Designing a nanobody against UPF0102 protein CMI18_13130

The target, UPF0102 protein CMI18_13130 from Opitutae: MNPLNPLRALRFFIEAISGRRNFLNLTASEKGRLGEREAERHLKKKGFRIVKRNWRKGHDEIDLICRDQETLVFVEVRTRKDKALVSGYHSVTPKKKRALLRVCKGYLRSRRKYVQHYRFDLVEVRWLEDGKVACLHYENVALFPNRSH

The starting nanobody, numbered sequentially along its chain: QVQLQESGGGLVQPGGSLRLSCAASGLTSSIFTVGWFRQAPGKEREFVAMIRTRYGSTDYADSVKGRFTISRDNGKNTVYLQMDSLKPEDTAVYYCAAANPYILGPVVPEFFDSWGQGTQVTVSS

Predicted complex (target, then binder):
Amino acid sequence: MNPLNPLRALRFFIEAISGRRNFLNLTASEKGRLGEREAERHLKKKGFRIVKRNWRKGHDEIDLICRDQETLVFVEVRTRKDKALVSGYHSVTPKKKRALLRVCKGYLRSRRKYVQHYRFDLVEVRWLEDGKVACLHYENVALFPNRSH
Amino acid sequence: QVQLQESGGGLVQPGGSLRLSCAASGLTSSIFTVGWFRQAPGKEREFVAMIRTRYGSTDYADSVKGRFTISRDNGKNTVYLQMDSLKPEDTAVYYCAAANPYILGPVVPEFFDSWGQGTQVTVSS
Repeated sequence: MNPLNPLRALRFFIEAISGRRNFLNLTASEKGRLGEREAERHLKKKGFRIVKRNWRKGHDEIDLICRDQETLVFVEVRTRKDKALVSGYHSVTPKKKRALLRVCKGYLRSRRKYVQHYRFDLVEVRWLEDGKVACLHYENVALFPNRSH
Repeated sequence: QVQLQESGGGLVQPGGSLRLSCAASGLTSSIFTVGWFRQAPGKEREFVAMIRTRYGSTDYADSVKGRFTISRDNGKNTVYLQMDSLKPEDTAVYYCAAANPYILGPVVPEFFDSWGQGTQVTVSS
């Protein structure tokens, strides 16, 4: 996908949410961005406040950092076809988990005050054959080895 | 590890009511969505209703809105489906299902990890 035309990406997004029949013509990058927007909409409806989007440290990235009341919530968003064979919590490889752990710890260390309450969530966005989208939100997925929940 | 058991099915006349129960046991703290599906002979399993257990929000299939109500017992791991104004086309085996994630948007059987054995509902004229 060539990202040089942001108006085209916006147009596809609008057509996907209003018409729902053009989403299958989107590139993987466009589907990923739409997936992140759907996940964000879901999180806001649940009362989460978005703190950061696409926060990076080195080559590592976390899709969303949010607040659920006093709890800091790191969110990874995964976009999947409706026929994917692997369950959502198994879709994150050990290599990806190590990268997520590095970036989340980096964020925590960058705070001026100690962050007492934090967790990791996974949102899986499923694009169905009829053009509709569903969100599967897995709360408190294991990532941080020193925390009991 | 989660086990689901439906009860409350039976034979009822059109316009009548039934209340289905779904009792959950085992590792129930990992369940964030419970739903009801139904399957008529020769047809695919279709979504009826679901409840998100921690928040209490619900969704219904268009065909049952205003007639069916899903709810849960605050002190027990039991979910209910109150079915009012029953029609012959509601005749089916009703299945309880549970899923770990919260589900927002269209609901398909593939999102659910655990299923009950089913209970027959028959609405006969």

All structures here are computed, so every binding effect is a prediction rather than a measurement.

The binder's Asn100 rests on target Tyr138, while its Tyr102 contacts target Lys46 and Glu139 and bonds to His137 through the backbone. Is a candidate with Asn100 to Ser and Tyr102 to Gly predicted to outperform the start? No, it is on par, and the start remains the working design. Side-chain packing fades, but the backbone bond survives, and a new salt bridge from binder Glu110 to target Arg126 may compensate.

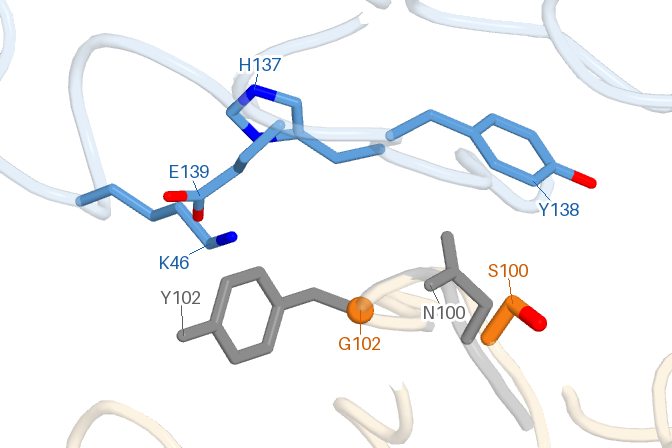
Tyr102 to Gly and Asn100 to Ser near target Lys46, His137, Tyr138 and Glu139, with old side chains gray, new ones orange and target residues blue. In every panel, a dashed line is a polar contact in that particular model; the description keeps to bonds found in a majority of the models.

Phe32 grazes target Glu139, and Ile103 grazes target Cys135 and Leu136. Is Phe32 to Ile with Ile103 to Met a predicted upgrade? More of a sidegrade, and it is not kept. Ile32 finds no lasting contact and Met103 stays marginal, so little seems gained or lost.

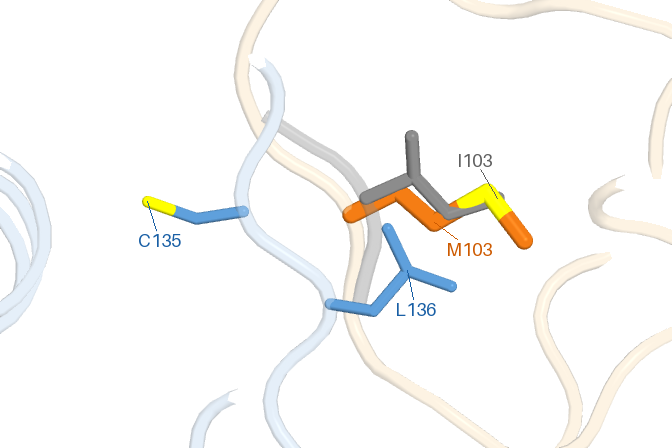
Ile103 to Met beside target Cys135 and Leu136.

Phe32 only brushes target Glu139, while Pro101 lies against target Leu136 and Tyr138. Up, down or flat: predicted binding after Phe32 to Gln and Pro101 to Lys? Up, and both enter the working design. Gln32 skims target His137 and Glu139, and Lys101 preserves the packing, probably through its long hydrocarbon stem. Binder Ile103 settles onto target Leu136, and binder Arg54 pairs with target Asp68, though near the like-charged Arg119. Neither substitution can be credited alone.

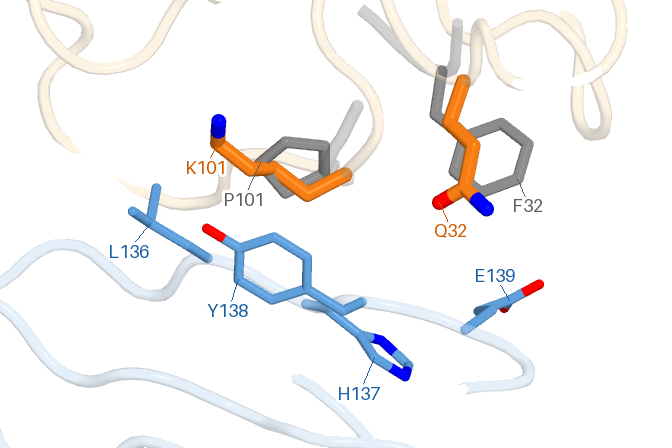
Pro101 to Lys and Phe32 to Gln with target Leu136, His137, Tyr138 and Glu139.

Leu104 touches target His42 and bonds to the Cys135 backbone, and Phe111 covers target Arg126, Ala134 and Leu136. How do Leu104 to Phe and Phe111 to Glu change predicted affinity? They lower it sharply and are dropped. Phe104 keeps its contacts and adds target Lys46. Glu111 forms salt bridges with target Arg80 and Arg126 but leaves Ala134, and binder Asn100 loses target Tyr138. Charge pairing may be a poor replacement for a ring here.

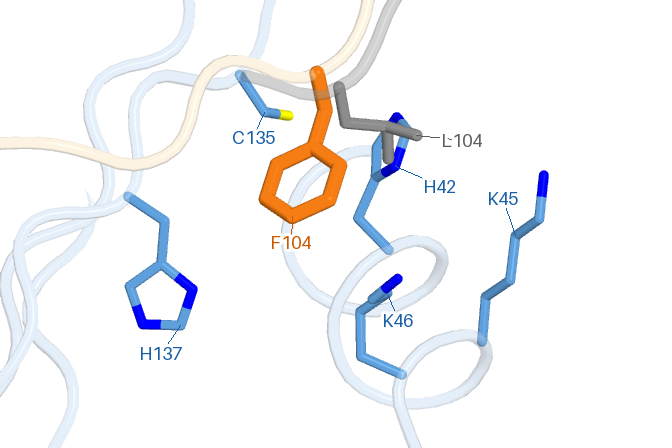
Leu104 to Phe among target His42, Lys45, Lys46, Cys135 and His137.

Asn100 sits on target Tyr138, and Phe111 on target Arg126, Ala134 and Leu136. Would you expect Asn100 to Pro and Phe111 to Leu to help engagement? No, they are predicted to hinder it badly and are discarded. No reliable bound arrangement emerges. Proline may constrain the loop, or leucine may cover too little surface.

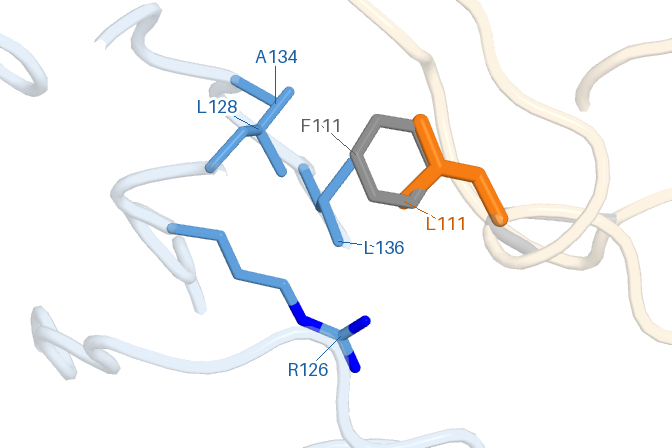
Phe111 to Leu near target Arg126, Leu128, Ala134 and Leu136.

Tyr55 leans on target Lys46 and hydrogen-bonds to Glu139, while Lys101 meets target Leu136 and Tyr138. Could you say whether Tyr55 to His with Lys101 to Ile is favorable? It is predicted to be very unfavorable, so the working design stands. The model cannot place this candidate with confidence, leaving no contacts to explain the loss.

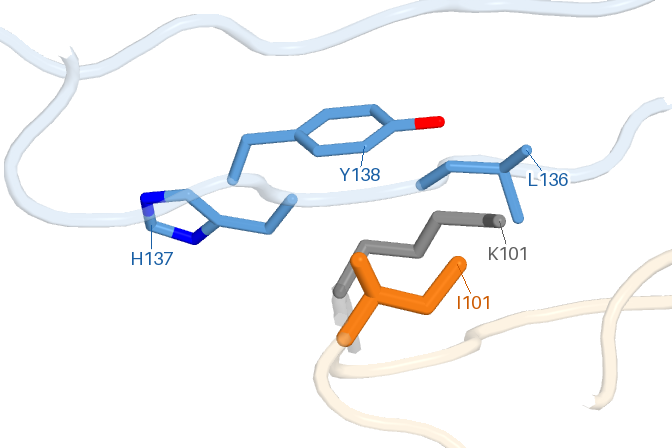
Lys101 to Ile near target Leu136, His137 and Tyr138.

Tyr55 engages target Lys46 and Glu139, and Phe111 spans target Arg126, Ala134 and Leu136. Should Tyr55 to Thr with Phe111 to Ile outperform the working design? No, it is predicted to fall far short and is set aside. Its placement is uncertain, but short, branched side chains plausibly lack the reach of the two rings.

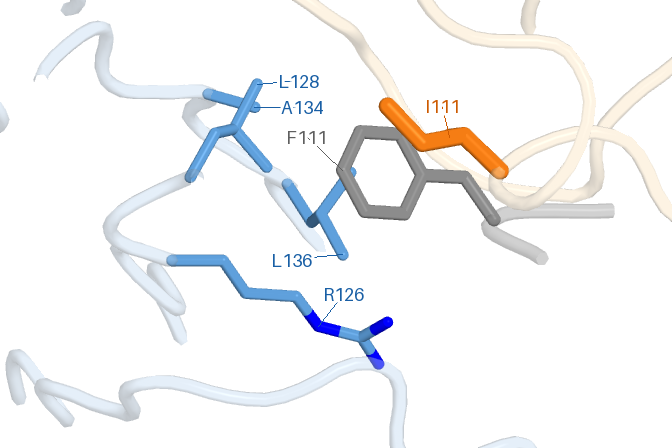
Phe111 to Ile near target Arg126, Leu128, Ala134 and Leu136.

Tyr102 bonds to the target His137 backbone and touches Glu139, while Phe111 rests on target Arg126, Ala134 and Leu136. Is Tyr102 to His with Phe111 to Glu an upgrade? No, a steep predicted downgrade, and it is rejected. The binder docks differently: His102 lies along the target from Tyr138 to Ala142, and Glu111 pairs with target Lys97. Losing the ring at 111 may unseat the original arrangement.

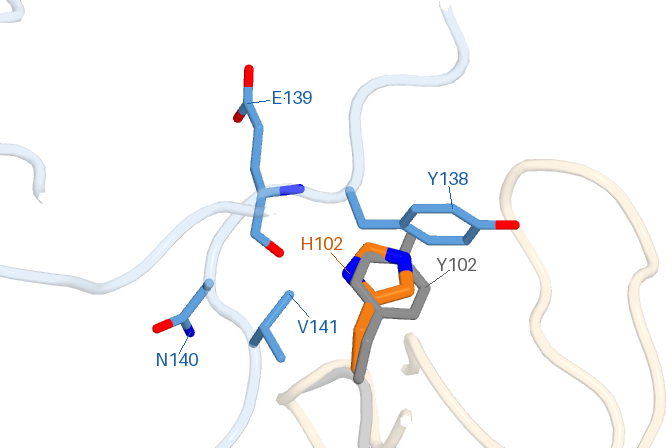
Tyr102 to His with target Tyr138, Glu139, Asn140 and Val141, the two models superimposed.

Ile103 contacts target Leu136, and Pro106 nestles against target Leu128, Lys132 and Ala134. Does predicted binding go up, down or stay flat after Ile103 to Pro and Pro106 to Glu? Down, and neither is kept. Both new residues make only glancing contact, and the binder shifts. Its Gln32 and Arg52 gain hold of target Glu139, but its Tyr55 and Arg54 lose contacts. Weaker nonpolar packing is a likely cause.

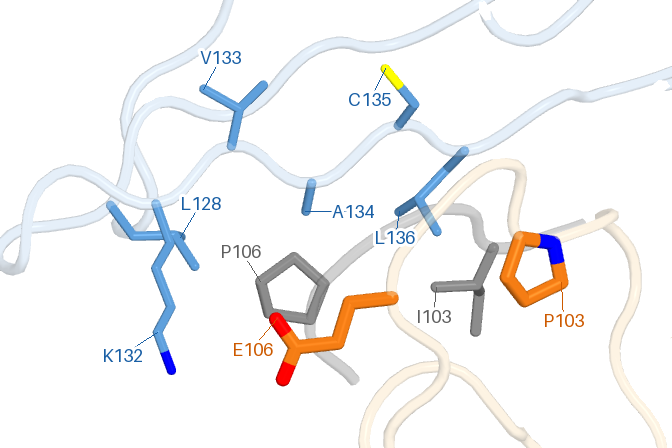
Pro106 to Glu and Ile103 to Pro along target Leu128 and Lys132 through Leu136.

Lys101 lies on target Leu136 and Tyr138, and Pro106 on target Leu128, Lys132 and Ala134. How do Lys101 to Glu and Pro106 to Asp affect affinity? They probably lower it greatly, so both are abandoned. The model finds no convincing complex, perhaps because carboxylates are costly to bury against these largely nonpolar patches.

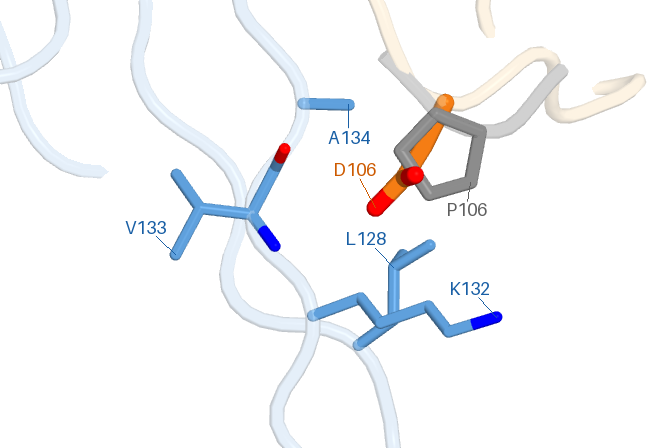
Pro106 to Asp, overlaid on the working design, near target Leu128, Lys132, Val133 and Ala134.

Arg54 forms salt bridges with target Asp68 and Glu139, close to Arg119, and Pro106 meets target Leu128, Lys132 and Ala134. Would you expect Arg54 to Tyr and Pro106 to Leu to help? No, predicted engagement is far poorer, and the pair is dropped. With no dependable structure, the lost charge and the lost proline rigidity are both suspects.

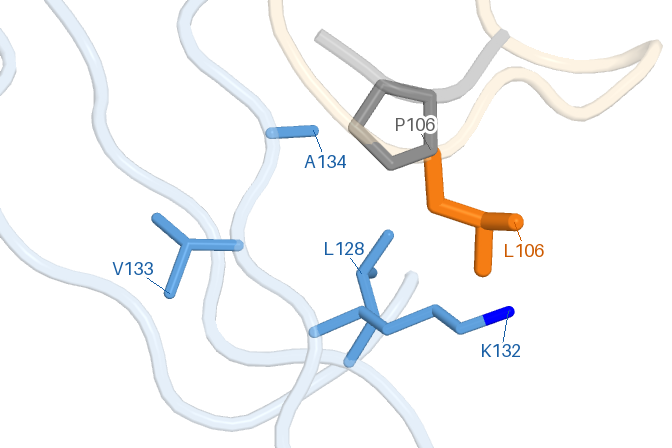
Pro106 to Leu near target Leu128, Lys132, Val133 and Ala134.

Leu104 contacts target His42 and the Cys135 backbone, and Phe111 covers target Arg126, Ala134 and Leu136. Is Leu104 to Arg with Phe111 to Tyr favorable for binding? Yes, it is predicted to be, and both are carried forward. Arg104 keeps the backbone bond, hydrogen-bonds to target His42 and lies against Lys45 despite their like charges. Tyr111 retains the ring's contacts and adds target Val86. The gain may come from extending contacts while preserving the old ones, though each substitution's share is unknown.

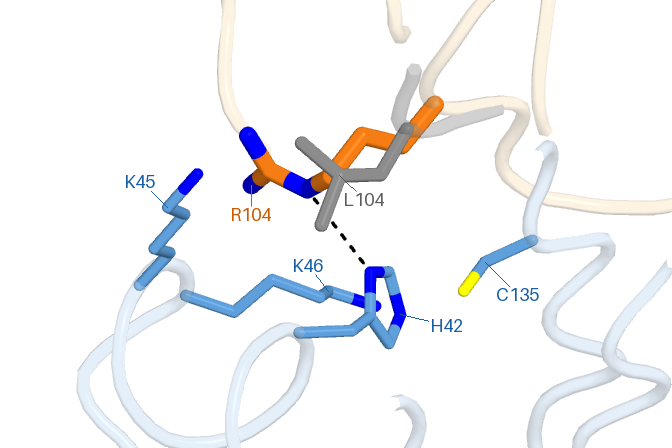
Leu104 to Arg among target His42, Lys45, Lys46 and Cys135.

Tyr55 engages target Lys46 and Glu139, while Tyr102 now touches target His42 and Lys46 and bonds to the His137 backbone. Is Tyr55 to Lys with Tyr102 to Met predicted to outperform the working design? No, it underperforms badly and is not adopted. Lys55 reaches target Asp68 and the Lys46 backbone, and Met102 turns toward target His137 and Glu139. Binder Arg104 loses its bond to target His42, and binder Tyr111 leaves target Val86. Since glycine was tolerated at 102 earlier, position 55 seems the likelier cause.

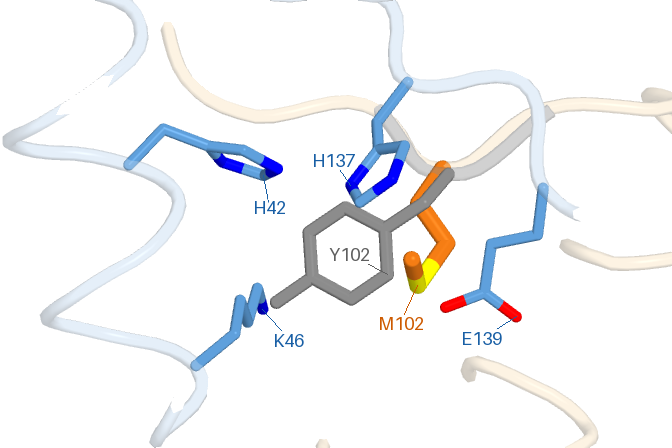
Tyr102 to Met with target His42, Lys46, His137 and Glu139.

Tyr55 holds target Lys46 and Glu139, and Tyr111 spans target Val86, Arg126, Ala134 and Leu136. Is Tyr55 to Gln with Tyr111 to Ser an upgrade? No, a predicted downgrade, so both tyrosines stay. Gln55 merely brushes its partners, and Ser111 only grazes target Leu136. A new hydrogen bond from binder Lys101 to target Tyr138 apparently cannot offset the lost aromatic packing.

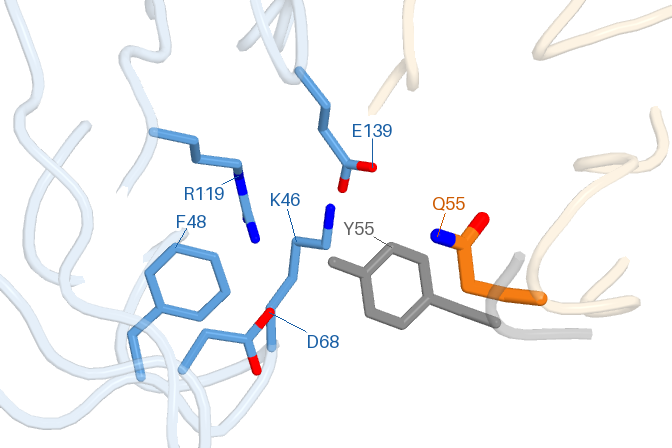
Tyr55 to Gln among target Lys46, Phe48, Asp68, Arg119 and Glu139.

Pro106 rests on target Leu128 and Lys132, and Glu110 skims target Val86. Up, down or flat after Pro106 to Ser and Glu110 to Leu? Predicted binding is far down, and neither is retained. Ser106 keeps target Leu128 and gains a backbone bond to Val133, while Leu110 presses on target Val86. However, binder Gln32 and Asn100 release target Glu139 and Tyr138, suggesting that a change in loop shape disturbs distant contacts.

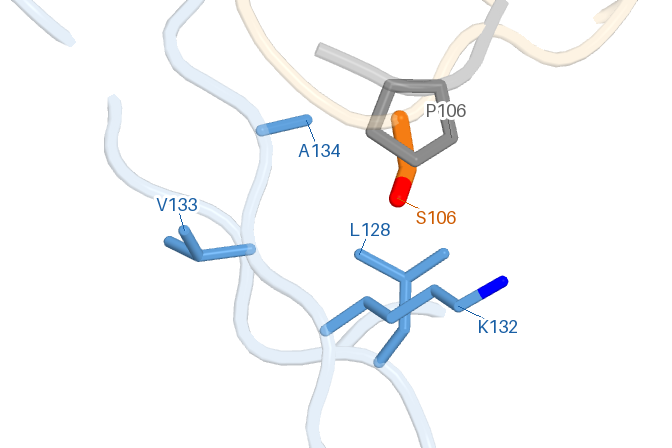
Pro106 to Ser beside target Leu128, Lys132, Val133 and Ala134.

Neither Val34 nor Val108 has a lasting contact with the target. How do Val34 to Met and Val108 to Arg change affinity? They probably raise it, and both join the working design. Arg108 forms a salt bridge with target Asp82 and lies against Leu128, suiting its charged tip and long stem. It is the likelier contributor, though Met34, still without steady contact, could act indirectly.

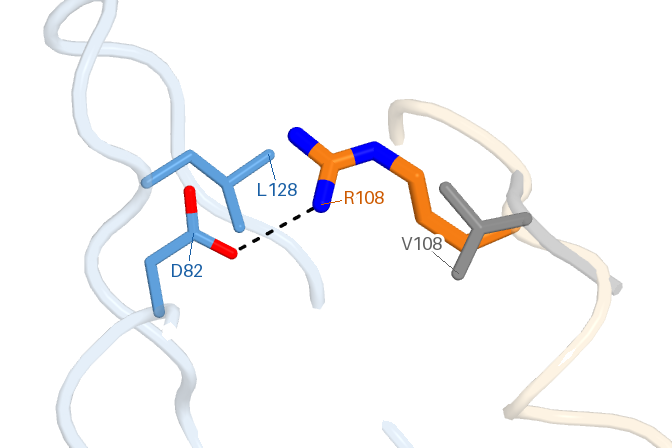
Val108 to Arg with target Asp82 and Leu128.

Arg54 pairs with target Glu139, and Gly105 lightly touches target Val133. Would you expect Arg54 to Val and Gly105 to Asp to help engagement? No, they are predicted to hinder it severely and are discarded. No trustworthy arrangement emerges. Valine cannot form the salt bridge, and aspartate may crowd the loop.

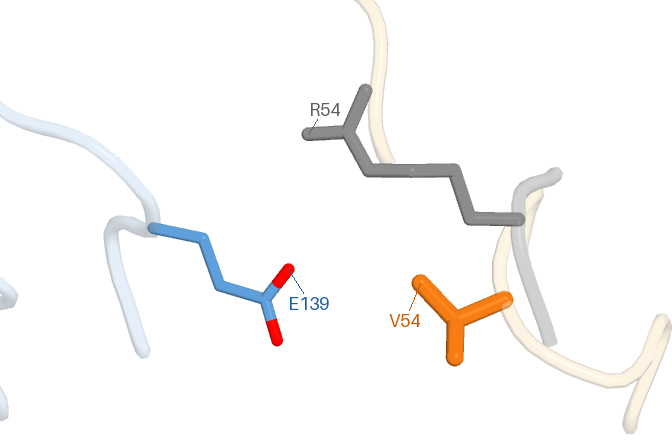
Arg54 to Val, overlaid on the working design, near target Glu139.

Tyr102 contacts target His42, Lys46 and the His137 backbone, and Tyr111 covers target Val86, Arg126, Ala134 and Leu136. Could you say whether Tyr102 to Glu with Tyr111 to Asp is favorable? It is predicted to be strongly unfavorable, and the working design stands. The binder cannot be placed reliably, which fits the losses seen whenever position 111 gives up its ring.

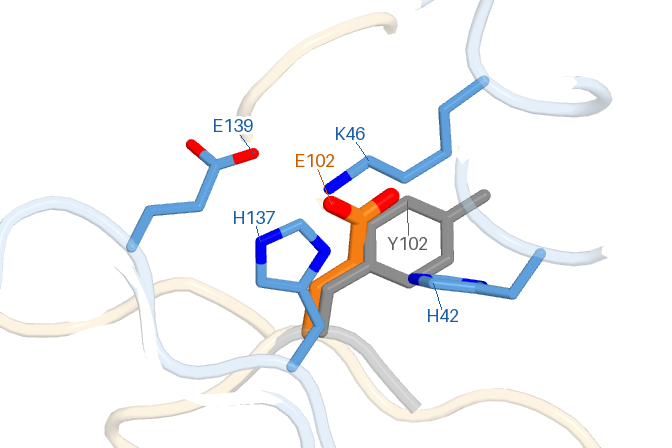
Tyr102 to Glu, overlaid on the working design, near target His42, Lys46, His137 and Glu139.

The best design carries Phe32 to Gln, Val34 to Met, Pro101 to Lys, Leu104 to Arg, Val108 to Arg and Phe111 to Tyr. It is predicted to bind far better than the start, with a confidently modeled interface.

Its sequence: QVQLQESGGGLVQPGGSLRLSCAASGLTSSIQTMGWFRQAPGKEREFVAMIRTRYGSTDYADSVKGRFTISRDNGKNTVYLQMDSLKPEDTAVYYCAAANKYIRGPVRPEYFDSWGQGTQVTVSS

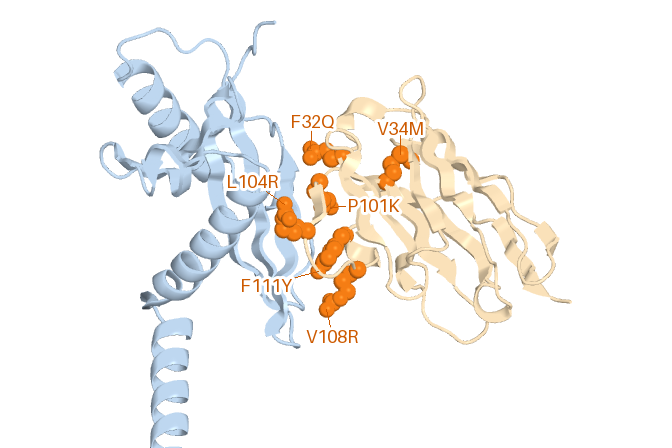
The whole final complex, with the target pale blue, the binder pale orange and side chains that differ from the start as orange spheres.

The predictions favor a binder whose CDR3 loop runs along the target strand, with positions 102 and 104 making backbone bonds to target His137 and Cys135. Around these, they favor an aromatic ring at 111 over target Arg126, Ala134 and Leu136, proline at 106 against target Leu128 and Lys132, and tyrosine at 55 on target Lys46 and Glu139. Long, basic side chains suit the rest: Lys101 on target Leu136 and Tyr138, Arg104 at target His42, Arg108 at target Asp82, and Arg54 joining Gln32 at target Glu139. Positions 100 and 102 tolerate small residues in one candidate.

Because substitutions come in pairs, these individual preferences are inferences. The predictions argue against removing the rings at 55 and 111, replacing Pro106 or Arg54, and putting acidic residues on the nonpolar patches, even where a salt bridge is available.